# Tuning a minibinder against a clostridial nucleotidyltransferase domain

A leucine on one of the target's helices lay hemmed in by the starting binder, with aromatic rings and aliphatic side chains gathered around it. The target was a polymerase beta nucleotidyltransferase domain-containing protein from Clostridia, and the binder was a 65-residue miniprotein. All structures and binding effects here came from computation, not measurement.

Target: MIKGKKIIVEGNERLLEYLKKNNNILLATVFGSYVDGSFDYRFSDIDIALLFKKHISLLDEATIMSILSDILNFEKVDLLNLNKANFILRYKAVVKGKILYESDPELKDNYIESILNSYRLHYYRYKKMQNEFLQNIGG

Starting binder: SEEEEEAELELRRRRRRFNFVKRKLRAIRNGESGEPYTEEEQQEGERYYAAFYAFAKAYRASKSQ

Structure prediction before any mutation:
Amino acid sequence: MIKGKKIIVEGNERLLEYLKKNNNILLATVFGSYVDGSFDYRFSDIDIALLFKKHISLLDEATIMSILSDILNFEKVDLLNLNKANFILRYKAVVKGKILYESDPELKDNYIESILNSYRLHYYRYKKMQNEFLQNIGG
Amino acid sequence: SEEEEEAELELRRRRRRFNFVKRKLRAIRNGESGEPYTEEEQQEGERYYAAFYAFAKAYRASKSQ
């Protein structure tokens, strides 16, 4: 609906410079409504996911998120810490998202492979439990 | 003025961080978190929440003069 307002995430030079300079960031993606075509700047967050070499604290995440908001000149930026994310969020953020930065293409490829394997395994078990639950309440 | 603009920017940045921490802690309390933060991280976030609340209270008081 809102026409003309565009927040540049892919190809944003300031964002890429920040990501490259931070030795602790191994991978960055954008995901969610920004990439699936449903983004509305009035209501939507820009969802950024980061994978770190060394784990960071919740307060450090908040600081990084605030820096990203400044770089993008947009208040509704959210940060997903991939080191802590469950398999559903990792799949959504990395496989369904768009890669903004990677420090090492092989590391990225291996990470994606690990996500796909984890998703297949956990999705199977999730569907099995869901079917068993529905059978128990369907009666 | 420049001083007022800088103060408002700093307040905005502090509010961003506060809101981020609040969202993460609320998701944990509601059983909705996909990011299992440790108990130590949760306690640190609660202290940060309290500190921001105190800051915001003092800031409002200073502006009422």

That leucine was L58. It and the target's L59, A62 and M65 formed a nonpolar patch, with the acidic E61, D70, E75 and D78 and the basic K84 around it. The binder approached with its first helix, a loop and its second helix. Every mutation below was in the binder, and each mutant was compared with the template, the best design up to that point.

## R23I and Y48W

The predicted verdict on R23I and Y48W was sharply reduced binding. The binder's R23 had formed a salt bridge with the target's D78, and Y48 had rested on the target's L59. Isoleucine cannot pair with an acid, and tryptophan needs more room, but no reliable pose emerged to show which mattered.

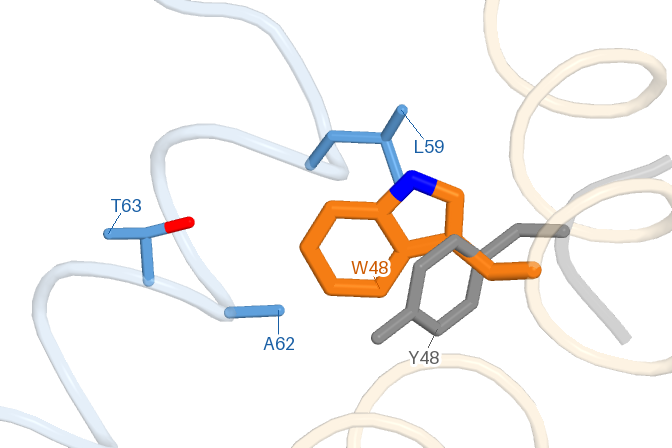
Y48W near the target's L59, A62 and T63, with the old side chain gray, the new one orange and target residues blue. Throughout, dashed lines are the polar contacts of just the one model drawn; the text counts only contacts that most of the models share.

## R13F, G34P, Y37I and E41A

After these mutations, the binder was predicted to hold on far more loosely, and its placement was uncertain. They removed groups that had bonded to the target: R13's charge at D70, Y37's hydroxyl at E61 and E41's charge at K84. Proline also constrained the loop where G34 had met the backbone of the target's N86.

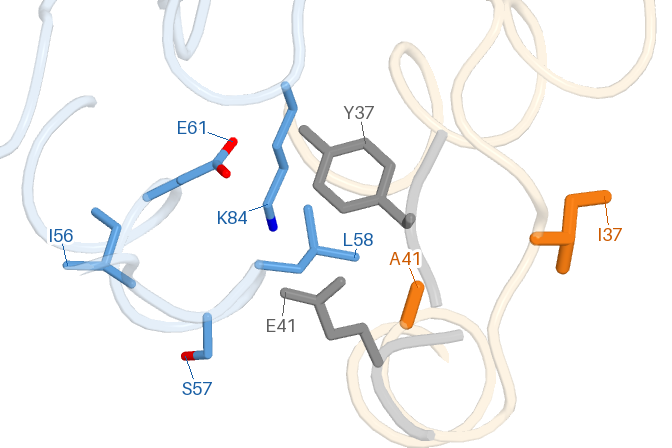
Y37I and E41A, laid onto the template's pose, by the target's L58, E61 and K84.

## R17I, V21L, E35Q and G45A

Under this set, predicted affinity rose. The binder's I17 kept the arginine's contacts with the target's A62 and S66 and added T63. L21 reached beyond the target's L58 to L59 and A62, while A45 gave L58 a methyl group to lean on. Q35 removed a negative charge near the target's E61, though it lost contact with L80 and N81.

Fuller coverage of the nonpolar patch plausibly helped, although no mutation was isolated. This mutant became the template.

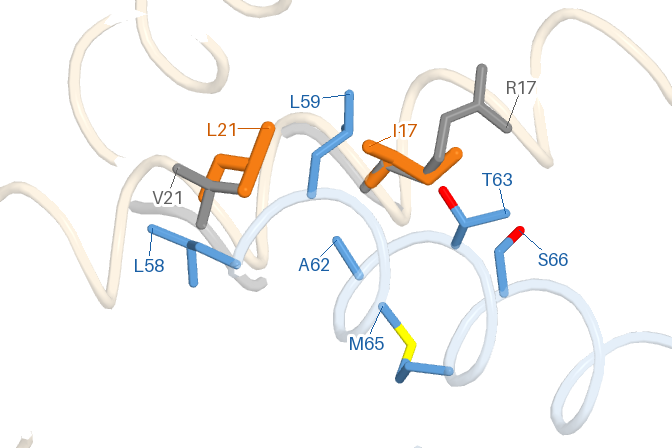
R17I and V21L against the target's L58, L59, A62, T63 and S66.

## R13H and E41Q

Carrying R13H and E41Q, the modelled complex appeared less stable than the template. H13 touched the target's T63 and hydrogen-bonded to S66, but lacked the salt bridge to D70. E41 had paired with the target's K84 and hydrogen-bonded to H55 and the L58 backbone, whereas Q41 only grazed the area. That cluster may need a charged carboxylate.

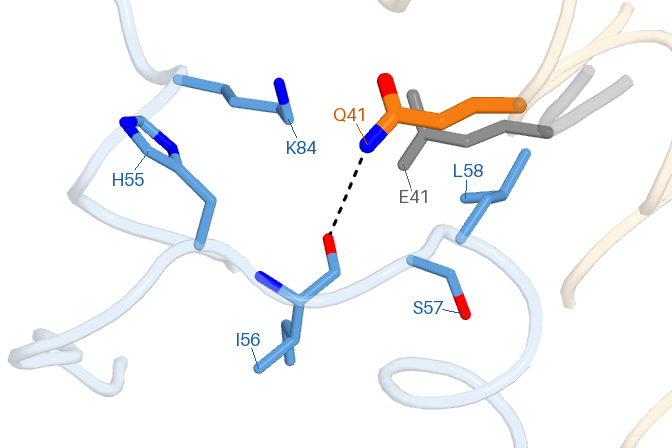
E41Q beside the target's H55, S57, L58 and K84.

## R16L and I17F

R16L and I17F brought a large drop in predicted binding. The binder's R16 had hydrogen-bonded to the target's S66 and formed salt bridges with D70 and E75. Leucine still lay against this surface but could make none of those bonds. F17 kept the target's A62 and T63 while losing S66.

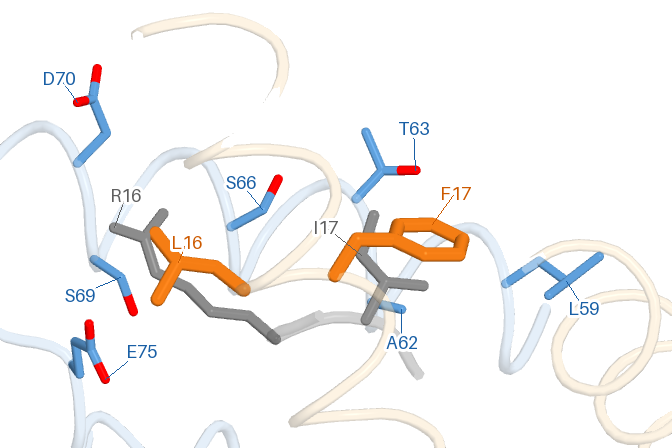
R16L and I17F facing the target's A62, T63, S66, D70 and E75.

## R16S and Y48F

With R16S and Y48F, the binder's expected grip was looser. F48 still rested on the target's L59, while S16 merely brushed M65. The likelier cause was serine, which is uncharged and too short to reach the target's acids.

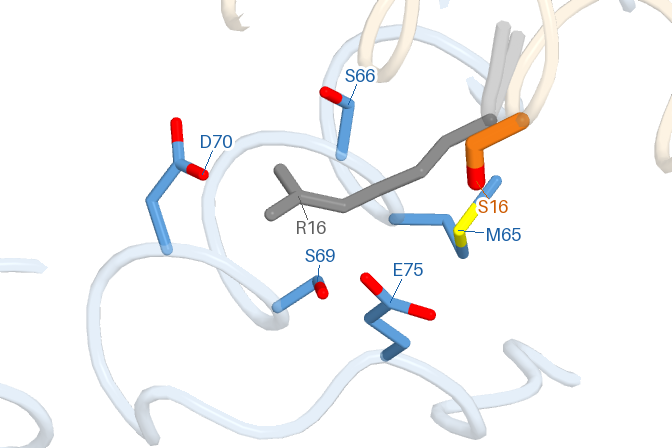
R16S near the target's M65, S66, D70 and E75.

## R13Y, K24M, Y37L and E41Q

Under these mutations, computed affinity fell steeply, and no trustworthy pose was found. Methionine might have preserved K24's packing on the target's L58. The other replacements took away the groups that had paired with the target's D70, E61 and K84.

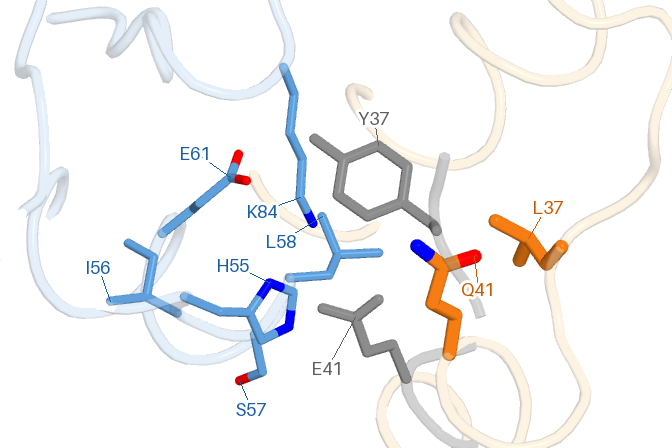
E41Q and Y37L, laid onto the template's pose, near the target's L58, E61 and K84.

## R13L and Y48Q

Carrying R13L and Y48Q, the complex appeared far less stable in the model. Leucine offered no charge to the target's D70, and glutamine replaced the ring on the target's L59 with a polar amide. Without a dependable pose, the cause stayed open.

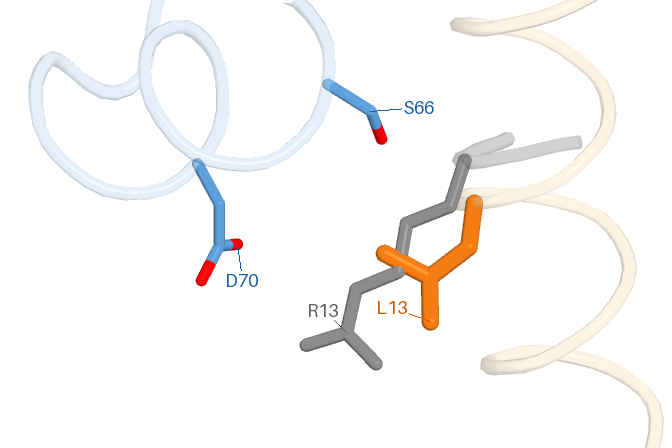
R13L by the target's S66 and D70.

## N19L and P36E

The computed verdict on N19L and P36E was improved binding. The binder's P36 had simply leaned on the target's K84, while E36 made a backbone-to-backbone hydrogen bond with it, probably using the amide hydrogen that proline lacks. Nearby, G34 regained its backbone bond to the target's N86, and Q35 settled onto L80 and A85.

Position 19 had no steady contact either way, though leucine may have favored the helix. Both mutations entered the template.

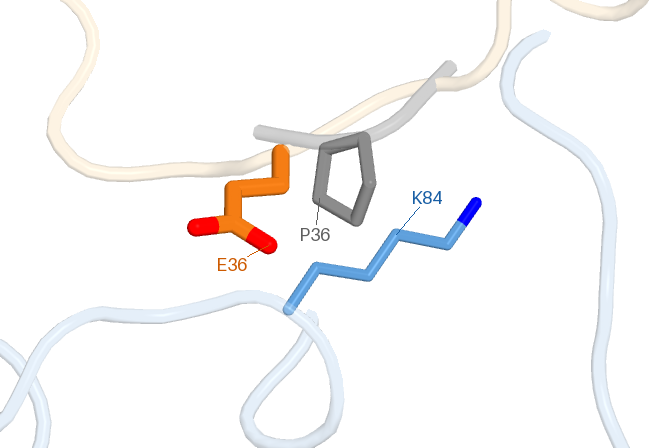
P36E alongside the target's K84.

## F20P, S33M, Y37R and E44W

After these changes, the predicted hold was much weaker, with no convincing pose. The binder's F20 had spread across the target's E61, A62, M65 and L79, and proline would both remove that ring and strain the helix. Y37R put a positive charge near the target's K84. S33M and E44W added bulk by the target's L89 and L59, respectively.

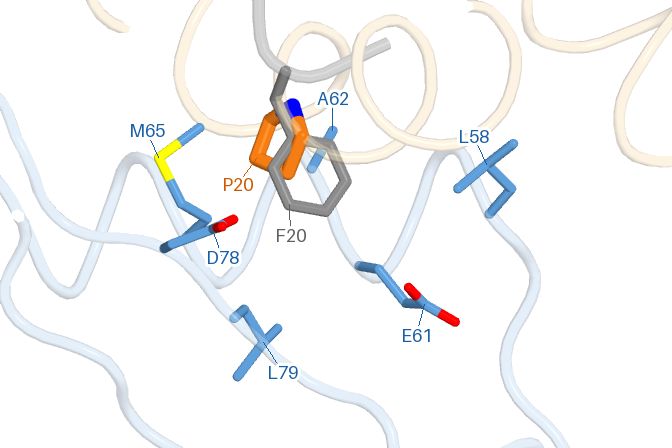
F20P, laid onto the template's pose, over the target's E61, A62, M65 and L79.

## E5R and R13K

Under E5R and R13K, predicted affinity hardly moved, and the template stayed. Position 5 made no steady contact. K13 lost the salt bridge to the target's D70 and only skimmed S66, suggesting that this bridge was dispensable, at least with a positive charge still nearby.

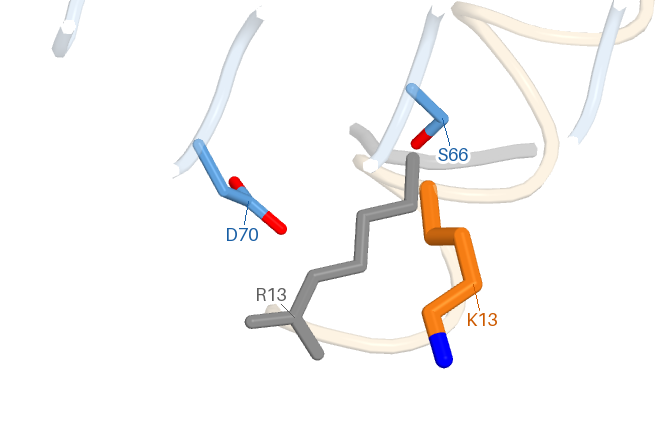
R13K near the target's S66 and D70.

## R16N and E41Y

Carrying R16N and E41Y, the modelled complex looked much less stable. N16 scarcely reached the target's M65, S69 and E75. Y41 packed on the target's L58 and hydrogen-bonded to K84, but both positions had lost their salt bridges. A new one from the binder's R15 to the target's E75 apparently did not compensate.

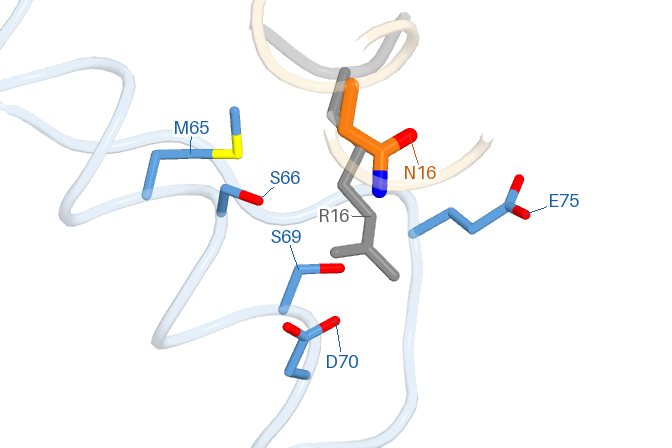
R16N facing the target's M65, S69, D70 and E75.

## Q35E and E44L

Q35E and E44L left predicted binding about the same and were not kept. E35 hydrogen-bonded to the backbone of the target's N81 but sat near the like-charged E61, effects that may have cancelled. L44 lost the glutamate's contact with the target's L59 at little apparent cost.

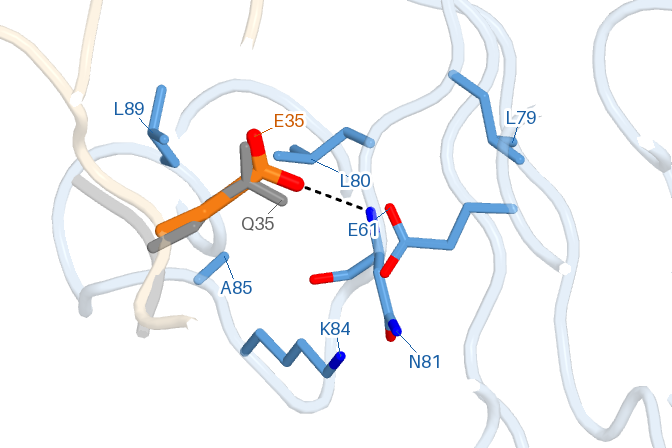
Q35E among the target's E61, L80, N81, K84 and A85.

## R16T and L25Y

After R16T and L25Y, the binder was expected to hold far less tightly. T16 touched the target's M65 and S66 but left D70 and E75 without the arginine's charge, the probable main cost. L25 had only grazed the target's L58, and tyrosine found no steady contact.

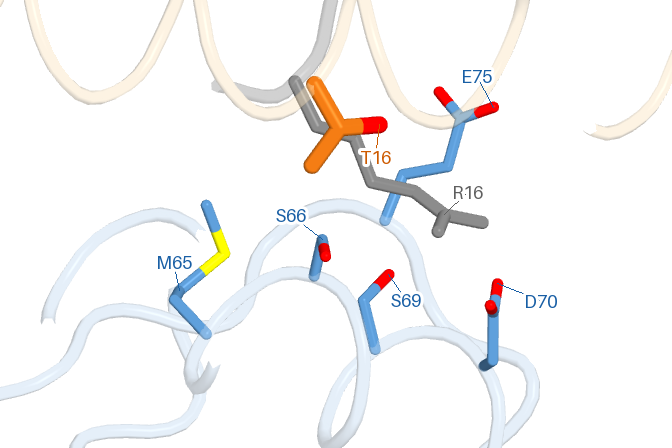
R16T by the target's M65, S66, D70 and E75.

## L9A and Y49K

Under L9A and Y49K, computed affinity went up. Neither position steadily touched the target before or after. The binder even lost R13's salt bridge to the target's D70 and one of R16's hydrogen bonds to S66, so the contacts did not explain the gain. This mutant became the template.

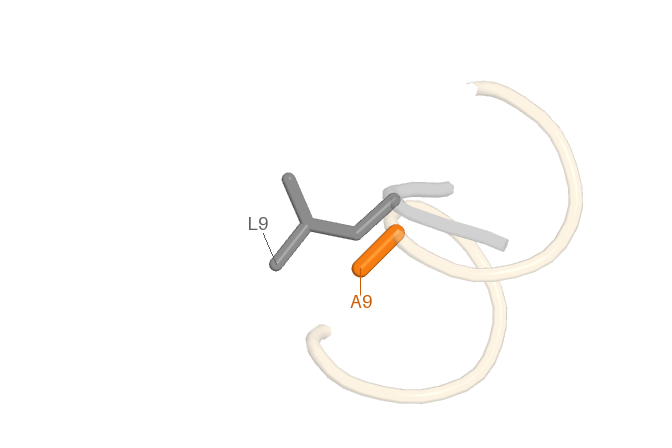
L9A, with no target residue close enough to draw.

## L21A and Q35E

Carrying L21A and Q35E, the predicted complex appeared about as stable as the template, which was retained. A21 only brushed the target's L58 and L59, but the binder's F20 picked up contact with L58, perhaps compensating. E35 again combined a bond to the target's N81 with a position close to E61.

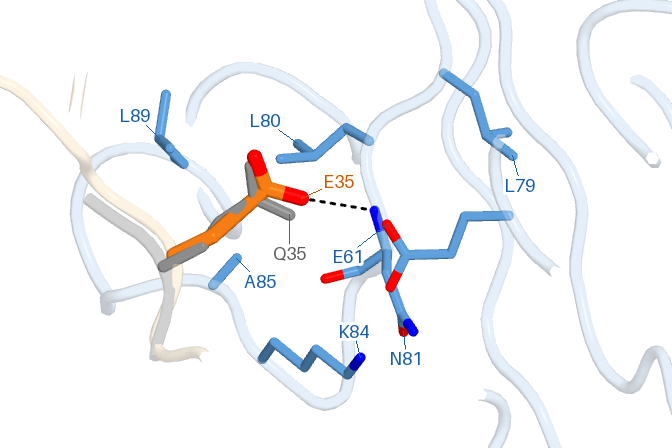
Q35E near the target's E61, L80, N81 and K84.

## R12N, Q35R, Y37E and E44K

The modelled verdict on this set was greatly reduced binding. R35 paired with the target's E61 but sat near K84, and E37 did the reverse, so each new salt bridge came with a repulsion. The loop also lost its backbone bonds to the target's K84 and N86. N12 gained a hydrogen bond to the target's E75, and K44 kept contact with L59, so the loop seemed the likelier source of the loss.

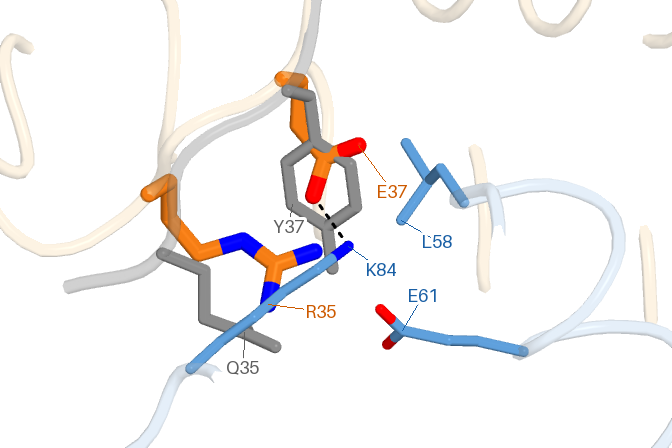
Q35R and Y37E by the target's L58, E61 and K84, with the old binder laid onto the new pose.

## R16L, Q35G, E36R and Y48L

With these mutations, the predicted grip loosened greatly. L16 touched the target's E75 without any salt bridge, and G35 gave up packing on L80 and A85. R36 kept the backbone bond to the target's K84 but approached its like-charged R90. L48 still met the target's L59. Any of these could have contributed.

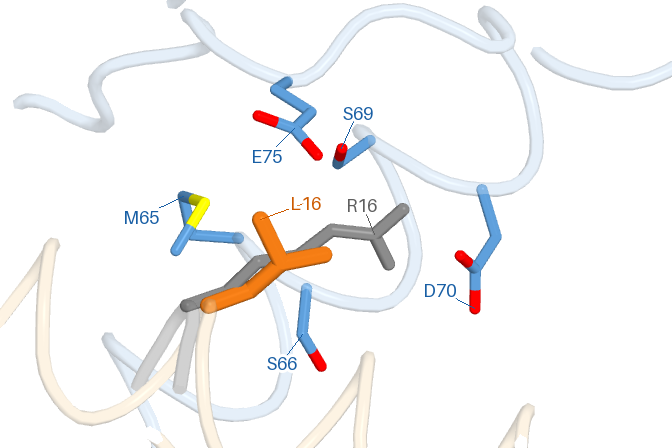
R16L near the target's S66, S69, D70 and E75.

## The final design

The best design was the L9A and Y49K mutant, which also carried R17I, N19L, V21L, E35Q, P36E and G45A. It was predicted to bind far better than the start, with a confidently modelled interface.

Final binder: SEEEEEAEAELRRRRRIFLFLKRKLRAIRNGESGQEYTEEEQQEAERYKAAFYAFAKAYRASKSQ

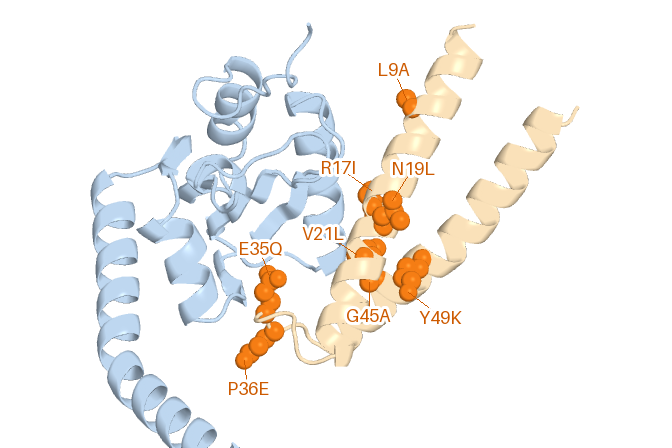
The final complex, with the target pale blue, the binder pale orange and side chains that differ from the start as orange spheres.

## What this target wants

The predictions favored nonpolar cover over the target's L58, L59, A62 and M65. The binder supplied it with I17, F20, L21, A45 and Y48, although alanine was tolerated at 21 alongside Q35E.

Around that patch, they favored arginine at binder position 16 for the target's D70 and E75, tyrosine at 37 for L58 and E61, and glutamate at 41 for K84. Every mutant that replaced one of these, or Y48, fared worse, though always with other mutations present. The binder's R23 also paired with the target's D78, and position 13 fared best with arginine or lysine.

In the binder's loop, the models favored backbone bonds from G34 and E36 to the target's N86 and K84, with glutamine or glutamate at 35. They argued against proline in that stretch or at 20, uncharged residues at 16 and 41, and charge changes like Q35R with Y37E, which gained salt bridges while crowding like charges together.